The target is a PadR-like transcriptional regulator from Actinomycetes, possibly a single domain of the full protein. Its binding site is largely helical, a hydrophobic surface bordered by charged side chains and loops. The binder is a 64-residue minibinder that engages it through two helices and their connecting loop.

Target sequence: MSLPHALLGLLALNPATGYDLARWFDTDLGSYAWQAGHTSVYPELGKLAAQGLAEVTEEGARGAKTYTLTDDGRAELRRWMLAPQQQAKVRNEPVLRMFLIAALPRDDALAVLDRTADEAERGLAVLREVRAEHPADASMLGEDGIGQLAAEFGVRQYEAIRDWARWAADRLRAEA

Starting binder: SRRERVERRIEEYYRKQEELLERLREIEKEGALSGFSRELYANAALIVVIIYMRAINKARRELR

Computed backbone of the complex, before any changes:
């Protein structure tokens, strides 16, 4: 994954200290997203600054540096967002498992489908709670739009998985 | 004071974010045992952080 572009994207939201950015990557979330710890963040910020993509605009207590995106950094983020994605190794085990449900005995197929719907519903409950506690602002773009876009994407993604699993289970039950 | 209220709100955002991420991690552990997509849980976790990071940064600007 692209740690440099993740940092550029976070700085596009707001200027931030290296501590704030590193703390994000020290959470379990940072591990999920980039499989990186804070020890990677500071060297990467240094590289971004050396490349003129970010700059230090404040230095606070204990030498905490606030990084701000430069115009070149905004252009690089834009270039990366608009470029065709480079294909990483595609791992489609979840999709393959959907097809292979047909190879299971009926009771096992229903168990997998029901579990899939339940897991999707529980994750959906979290995403709906987050969306409700941070309602969308009027703008779909800029700092305020990022949360709206992210929450809605997550809710719709989980709804689609839940709805598919329920449809398949209902269909399979009807065959008896 | 106003400053103290904003600081408490920021701490509450951090606490809530951590709670939601822990709930997602527990669901992901169960899902990993079932073999369903870990990517979905990572995506949900990223969404939680984006939303609360925005809320925290907005609140921090009120202190400036």
């Amino acid at each position: 994954m692209s740690l440099p572009h993740a940092l550029l994207g976070l700085l596009a939201l707001n200027p931030a200290t290296g501590y704030d950015l590193a703390r994000w990557f020290d959470t379990d979330l940072g591990s999920y997203a980039w499989q990186a710890g804070h020890t990677s963040v500071y060297p990467e910020l240094g590289k971004l600054a050396a490349q003129g993509l970010a700059e230090v605009t404040e230095e606070g207590a204990r030498g905490a540096k606030t990084y701000t995106l430069t115009d070149d950094g905004r252009a690089e983020l834009r270039r990366w967002m608009l470029a065709p994605q480079q294909q990483a190794k595609v791992r489609n085990e979840p999709v393959l498992r959907m097809f292979l449900i047909a190879a299971l005995p009926r009771d096992d197929a229903l168990a997998v489908l029901d579990r899939t719907a339940d897991e999707a519903e529980r994750g959906l409950a979290v995403l709906r709670e987050v969306r409700a506690e941070h309602p969308a602002d009027a703008s779909m773009l800029g700092e305020d739009g990022i949360g709206q876009l992210a929450a809605e994407f997550g809710v719709r993604q989980y709804e689609a998985i839940r709805d598919w699993a329920r449809w398949a289970a209902d269909r399979l039950r009807a065959e008896a | 004071s106003r400053r103290e209220r904003v600081e408490r709100r920021i701490e509450e955002y951090y606490r809530k974010q951590e709670e939601l991420l822990e709930r997602l991690r527990e669901i992901e552990k169960e899902g990993a045992l079932s073999g369903f997509s870990r990517e979905l849980y990572a995506n949900a976790a990223l969404i939680v952080v984006i939303i609360y990071m925005r809320a925290i940064n907005k609140a921090r600007r009120e202190l400036r």

All structures and binding outcomes here are computational estimates, and none has been measured. Replacements are always in the binder, and the starting design serves as the initial lead.

## Mutant 1

Gly31 to Arg with Leu40 to His seems inconsequential for predicted binding. Arg31, like the glycine, only grazes target Glu119. His40 loses the leucine's packing on target Gln157 and Tyr158 but retains the backbone hydrogen bond to Tyr158. New contacts from binder Phe36 and Tyr41 may compensate. The lead is unchanged.

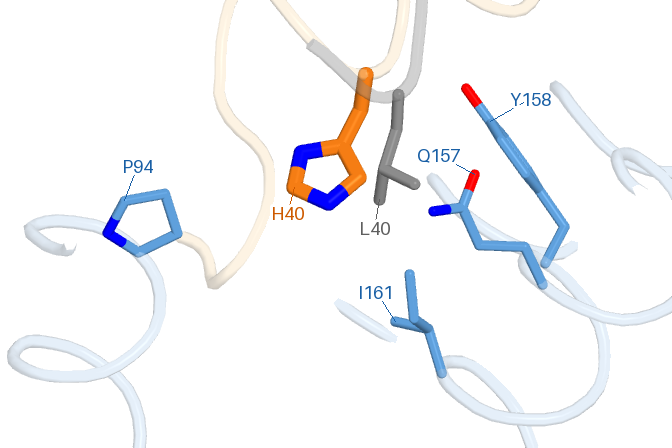
Leu40 to His near target Gln157 and Tyr158, with the old side chain gray, the new one orange and target residues blue. In every panel, a dashed line is a polar contact in that particular model; the discussion ignores those that don't recur across predictions.

## Mutant 2

Leu20 to Tyr, Glu28 to Arg and Arg54 to Glu are evaluated together, and the result is a tighter predicted binder than the current lead. Tyr20 extends the leucine's contact with target Val126 to Glu129 and Val130, and hydrogen-bonds to Glu133. Arg28 makes no persistent contact. Glu54 gives up salt bridges to target Asp137 and Asp144 but hydrogen-bonds to the backbone of Gly145, Ile146 and Gly147. Backbone amides suit a carboxylate, which may offset the acidic surroundings. All three replacements are carried forward, their separate contributions unknown.

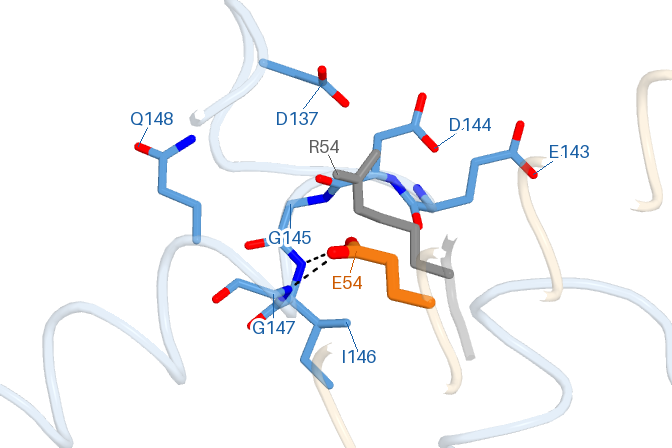
Arg54 to Glu beside target Asp137 and the segment from Glu143 to Gln148.

## Mutant 3

Changing Gly31 to Asn leaves predicted affinity essentially unchanged. Asn31 rests against target Glu119, which glycine hardly reaches. With arginine also tolerated, this loop position appears to contribute little, and glycine stays.

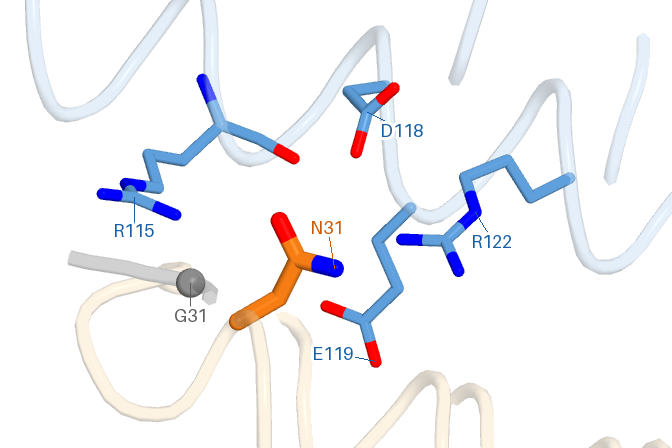
Gly31 to Asn near target Arg115, Glu119 and Arg122.

## Mutant 4

Placed in the current lead, Gln17 to Met with Gly35 to Leu appears favorable to predicted binding. Neither residue at position 17 holds a lasting target contact. Whereas Gly35 merely brushes target Pro94, Leu35 packs against Arg97, Val112 and Trp164 and forms a backbone hydrogen bond to Thr116. Anchoring the loop in this largely nonpolar pocket is a plausible explanation, although the leucine is not tested alone. Both replacements are kept.

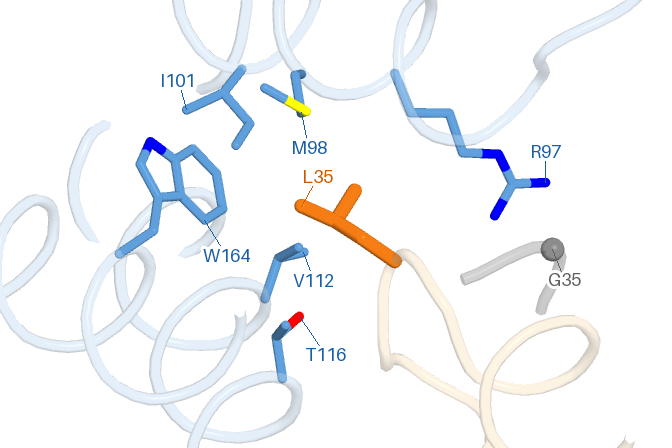
Gly35 to Leu among target Arg97, Val112, Thr116 and Trp164, with the old binder laid onto the new pose.

## Mutant 5

The replacement evaluated is Val48 to Ile, and the mutant is predicted to bind about as tightly as the current lead. The larger side chain in the second helix turns a glancing contact with target Val130 into packing. Contacts elsewhere are both gained and lost, and valine is retained.

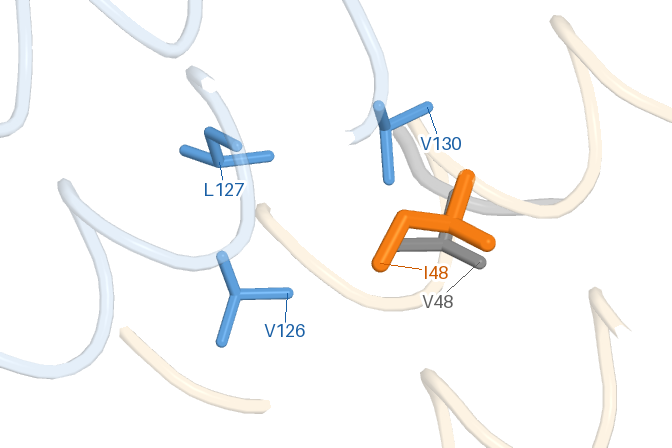
Val48 to Ile near target Val126, Leu127 and Val130.

## Mutant 6

Combining Arg23 to Lys with Phe36 to Val keeps predicted affinity about level. Lys23 preserves the salt bridge to target Glu129. Val36 leaves the phenylalanine's partners, target Pro94, Met98, Thr116 and Ile161, for Glu119 and Ala120, suggesting that a smaller hydrophobic residue can find alternative packing. Neither replacement is adopted.

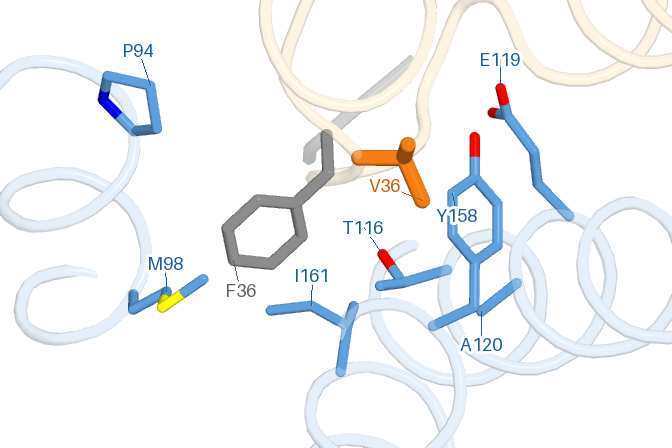
Phe36 to Val with target Pro94, Met98, Glu119, Ala120 and Ile161.

## Mutant 7

Together, Arg38 to Glu, Ala44 to Gly and Ile50 to Leu seem favorable to predicted binding. Glu38 largely withdraws from target Tyr32, and Gly44 from Leu127 and Tyr158, while Leu50 keeps the isoleucine's partners, Ile146 and Ala150. These contacts do not explain the gain. The second helix may settle differently, since binder Asn43 now reaches target Gln157 and binder Ile47 reaches Gly154. This mutant becomes the current lead.

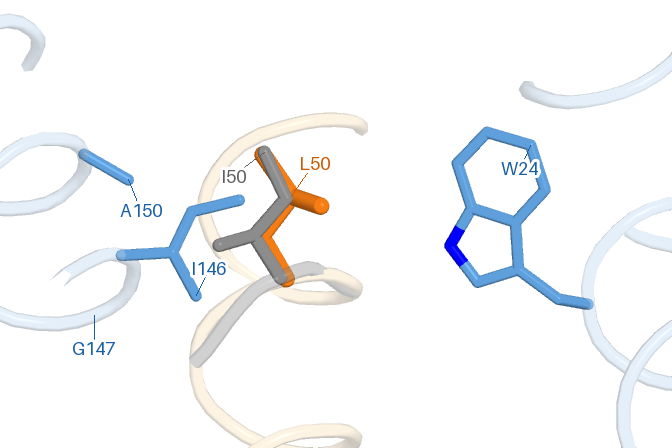
Ile50 to Leu near target Trp24, Ile146 and Ala150.

## Mutant 8

Leu33 to Ser is evaluated with two reversions, Glu38 to Arg and Gly44 to Ala, and gives a looser predicted binder. Ser33 loses most of the leucine's contact with target Arg115. Arg38 and Ala44 recover their earlier packing, but the recently gained contacts with target Gln157 and Gly154 disappear. Either the shorter loop residue or the reversions could be responsible, and the lead stands.

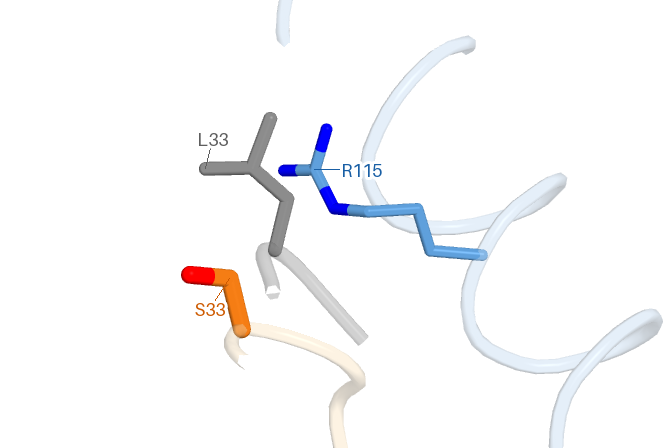
Leu33 to Ser beside target Arg115.

## Mutant 9

Introducing Leu35 to Phe, Leu40 to Phe and Asn57 to Thr lowers predicted affinity. Phe35 gains target Met98 but loses Trp164 and the backbone hydrogen bond to Thr116, perhaps because the ring fits the pocket less well. Phe40 keeps the leucine's contacts, and Thr57 adds target Trp24 to the existing contact with Asn14. None is retained.

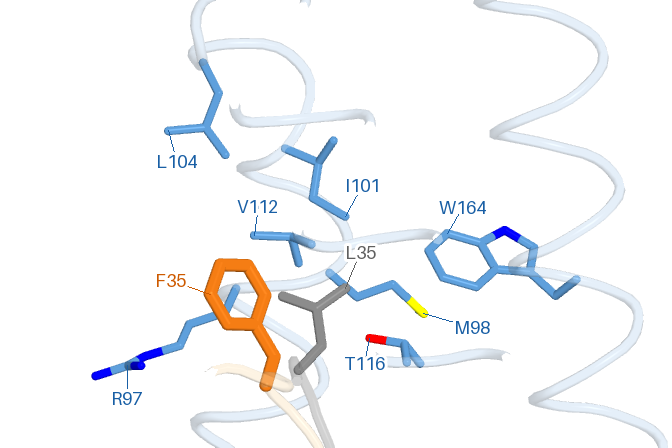
Leu35 to Phe among target Arg97, Met98, Val112, Thr116 and Trp164.

## Mutant 10

In the current lead, Tyr13 to Arg, Phe36 to Asp and Leu50 to Met appear strongly unfavorable to predicted binding. Arg13 loses only a marginal contact with target His134, and Met50 keeps Ile146 but loses Ala150. Asp36 retains target Met98 while abandoning Pro94, Thr116, Ile161 and Trp164. A carboxylate is costly to desolvate against a nonpolar surface, making it the likeliest cause. The mutant is discarded.

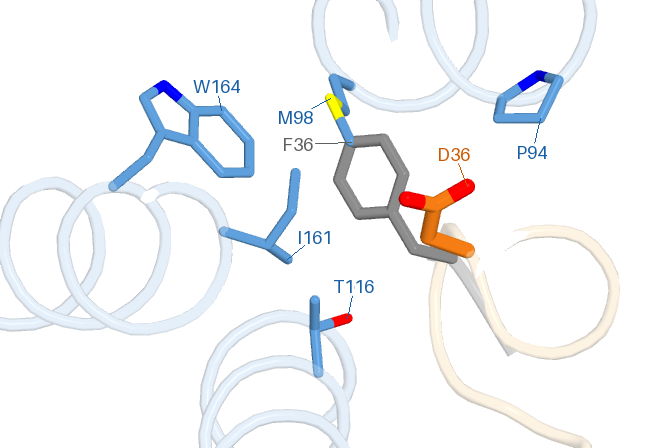
Phe36 to Asp near target Pro94, Met98, Ile161 and Trp164.

## Mutant 11

Evaluated next are Phe36 to His, Tyr41 to Arg and Ile51 to Leu, which yield a much looser predicted binder. His36 holds target Pro94 and Ile161 but loses Met98, Thr116 and Trp164. Arg41 trades a hydrogen bond to target Asp28 for a salt bridge and also bonds to Tyr32, while Leu51 keeps the isoleucine's partners and adds Arg131. Polarity at position 36 is again suspect, though not isolated. The lead is unchanged.

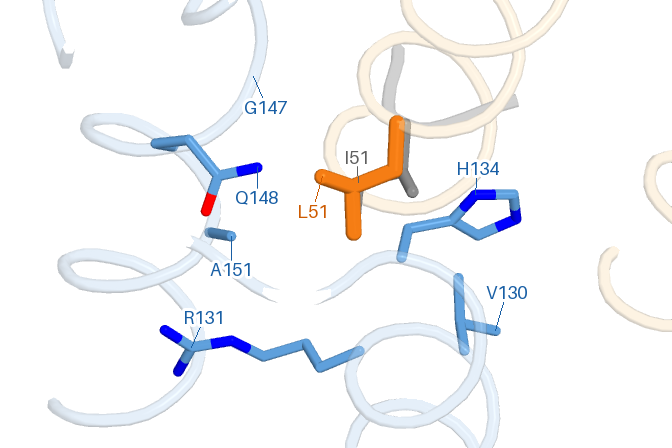
Ile51 to Leu among target Val130, Arg131, His134, Gly147 and Ala151.

## Mutant 12

Changing Glu54 to Asn, Asn57 to Val and Lys58 to Tyr reduces predicted affinity. Asn54 hydrogen-bonds to the backbone of target Glu143 instead of Ile146 and Gly147, and Tyr58 forfeits the salt bridge to Asp137. Val57 adds packing on target Trp24, which apparently cannot make up for the lost polar anchors. The replacements are dropped.

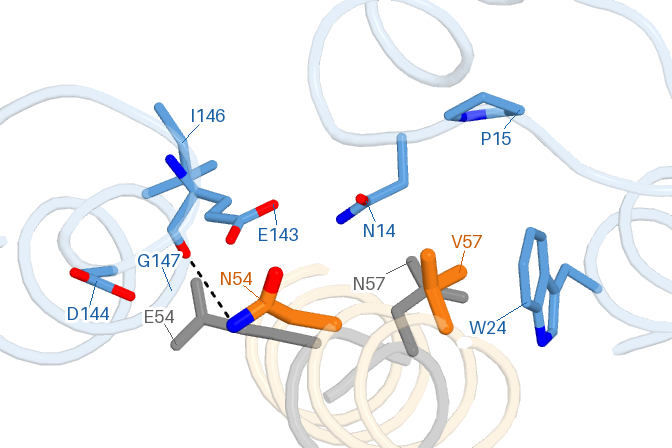
Glu54 to Asn and Asn57 to Val near target Asn14, Trp24, Glu143, Ile146 and Gly147.

## Mutant 13

Ile47 to Met, placed alone in the current lead, seems favorable to predicted binding. Isoleucine packs against target Ala150 and Gly154, and methionine keeps both while reaching Leu127, Val130 and Ala151. Its longer, flexible side chain probably fills the hydrophobic space between these target helices more completely. Met47 is carried forward.

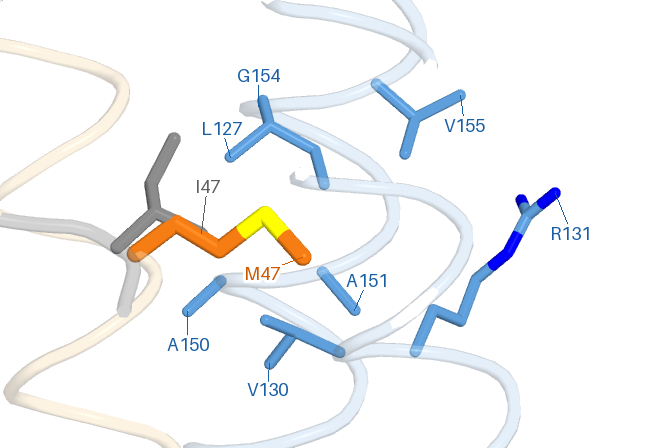
Ile47 to Met among target Leu127, Val130, Ala150, Ala151 and Gly154.

## Mutant 14

Arg23 to Phe, Tyr41 to Ala and Lys58 to Arg are evaluated together and produce a looser predicted binder. Phe23 packs against target Gly123 and Val126 but cannot keep the salt bridge to Glu129. Ala41 loses the hydrogen bond to target Asp28, and Arg58 shifts its salt bridge from Asp137 to Asp144. Binder Tyr20 also loses its bond to target Glu133, so the cost may be spread across several polar contacts. The lead stands.

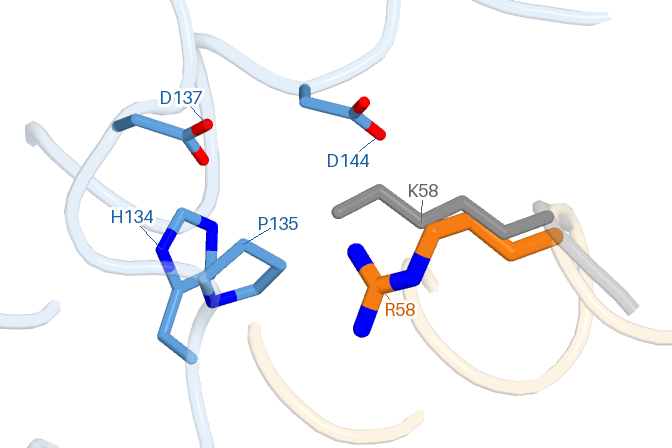
Lys58 to Arg near target Pro135, Asp137 and Asp144.

## Mutant 15

Combining Ser34 to Gly, Leu35 to Phe and Lys58 to Glu lowers predicted affinity. Gly34 loses the hydrogen bond to target Glu119. Phe35 exchanges target Ile101 for Met98, this time keeping Trp164 and the bond to Thr116. Glu58 loses its hold on target Asp137 and Asp144, as expected of like charges. Any of the three could contribute, and none is kept.

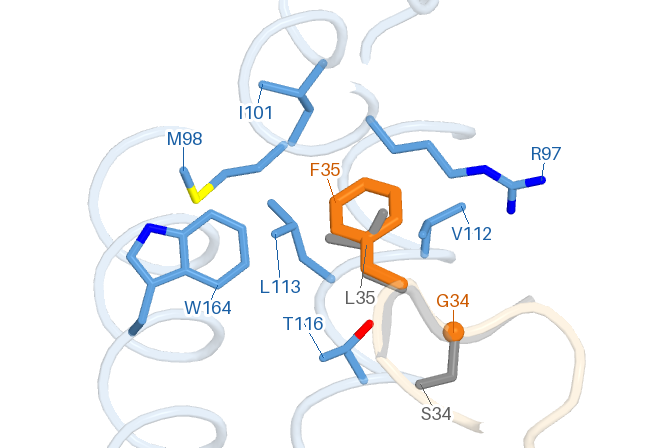
Leu35 to Phe and Ser34 to Gly near target Arg97, Met98, Ile101, Thr116 and Trp164.

## Mutant 16

Leu24 to Tyr, Phe36 to Tyr and Arg64 to Asn together seem unfavorable to predicted binding. Tyr24 hydrogen-bonds to the backbone of target Gly123 and Leu127, but binder Met47 loses target Val130 and Ala151, possibly through crowding. Tyr36 loses target Trp164, and Asn64 gives up only faint contacts. The lead is retained.

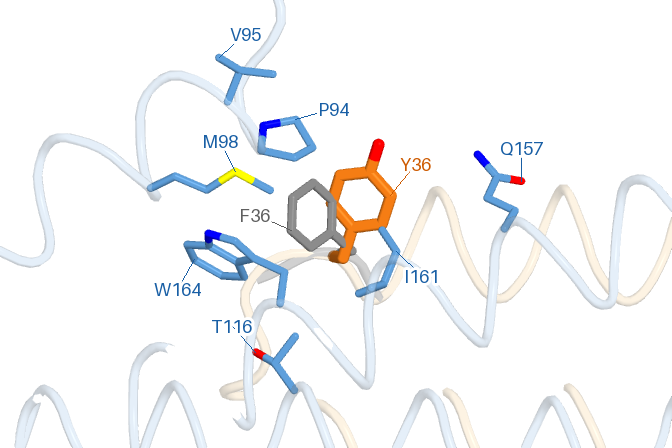
Phe36 to Tyr near target Pro94, Ile161 and Trp164.

## What the target favors

The best design overall is mutant 13, predicted to bind far better than the start through a confidently modelled interface. It carries Met17, Tyr20, Arg28, Leu35, Glu38, Gly44, Met47, Leu50 and Glu54.

Final binder: SRRERVERRIEEYYRKMEEYLERLREIRKEGALSLFSEELYANGALMVVLIYMEAINKARRELR

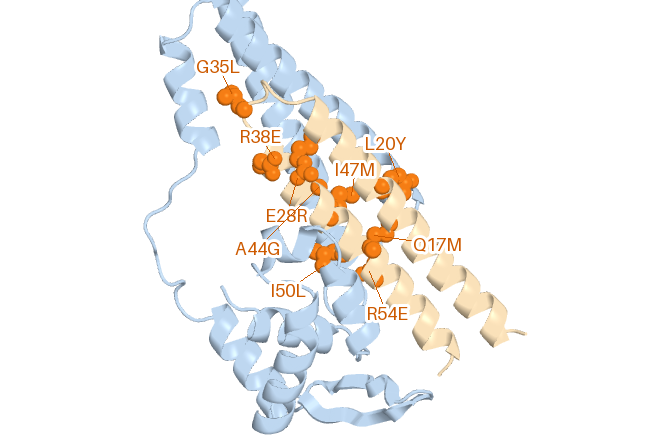
The final complex, with the target pale blue, the binder pale orange and side chains that differ from the start as orange spheres.

The predictions favor hydrophobic anchors in both the loop and the second helix. Binder Met47, reaching from target Leu127 and Val130 to Ala150 and Gly154, is the only gain isolated by a single replacement. In the loop, they favor leucine at position 35 and a nonpolar residue at 36, both contacting target Trp164 in the final model.

Around these anchors, the predictions favor polar groups matched to specific partners: binder Tyr20 with target Glu133, a basic residue at 23 with Glu129, Ser34 with Glu119, Tyr41 with Asp28, Glu54 with the backbone of Ile146 and Gly147, and Lys58 with Asp137.

On the evidence of combined mutants, the choices to avoid are phenylalanine at binder position 35, charged or polar groups at 36, and replacements that break those polar pairings. Enlarging positions 31 or 48 brings no predicted benefit.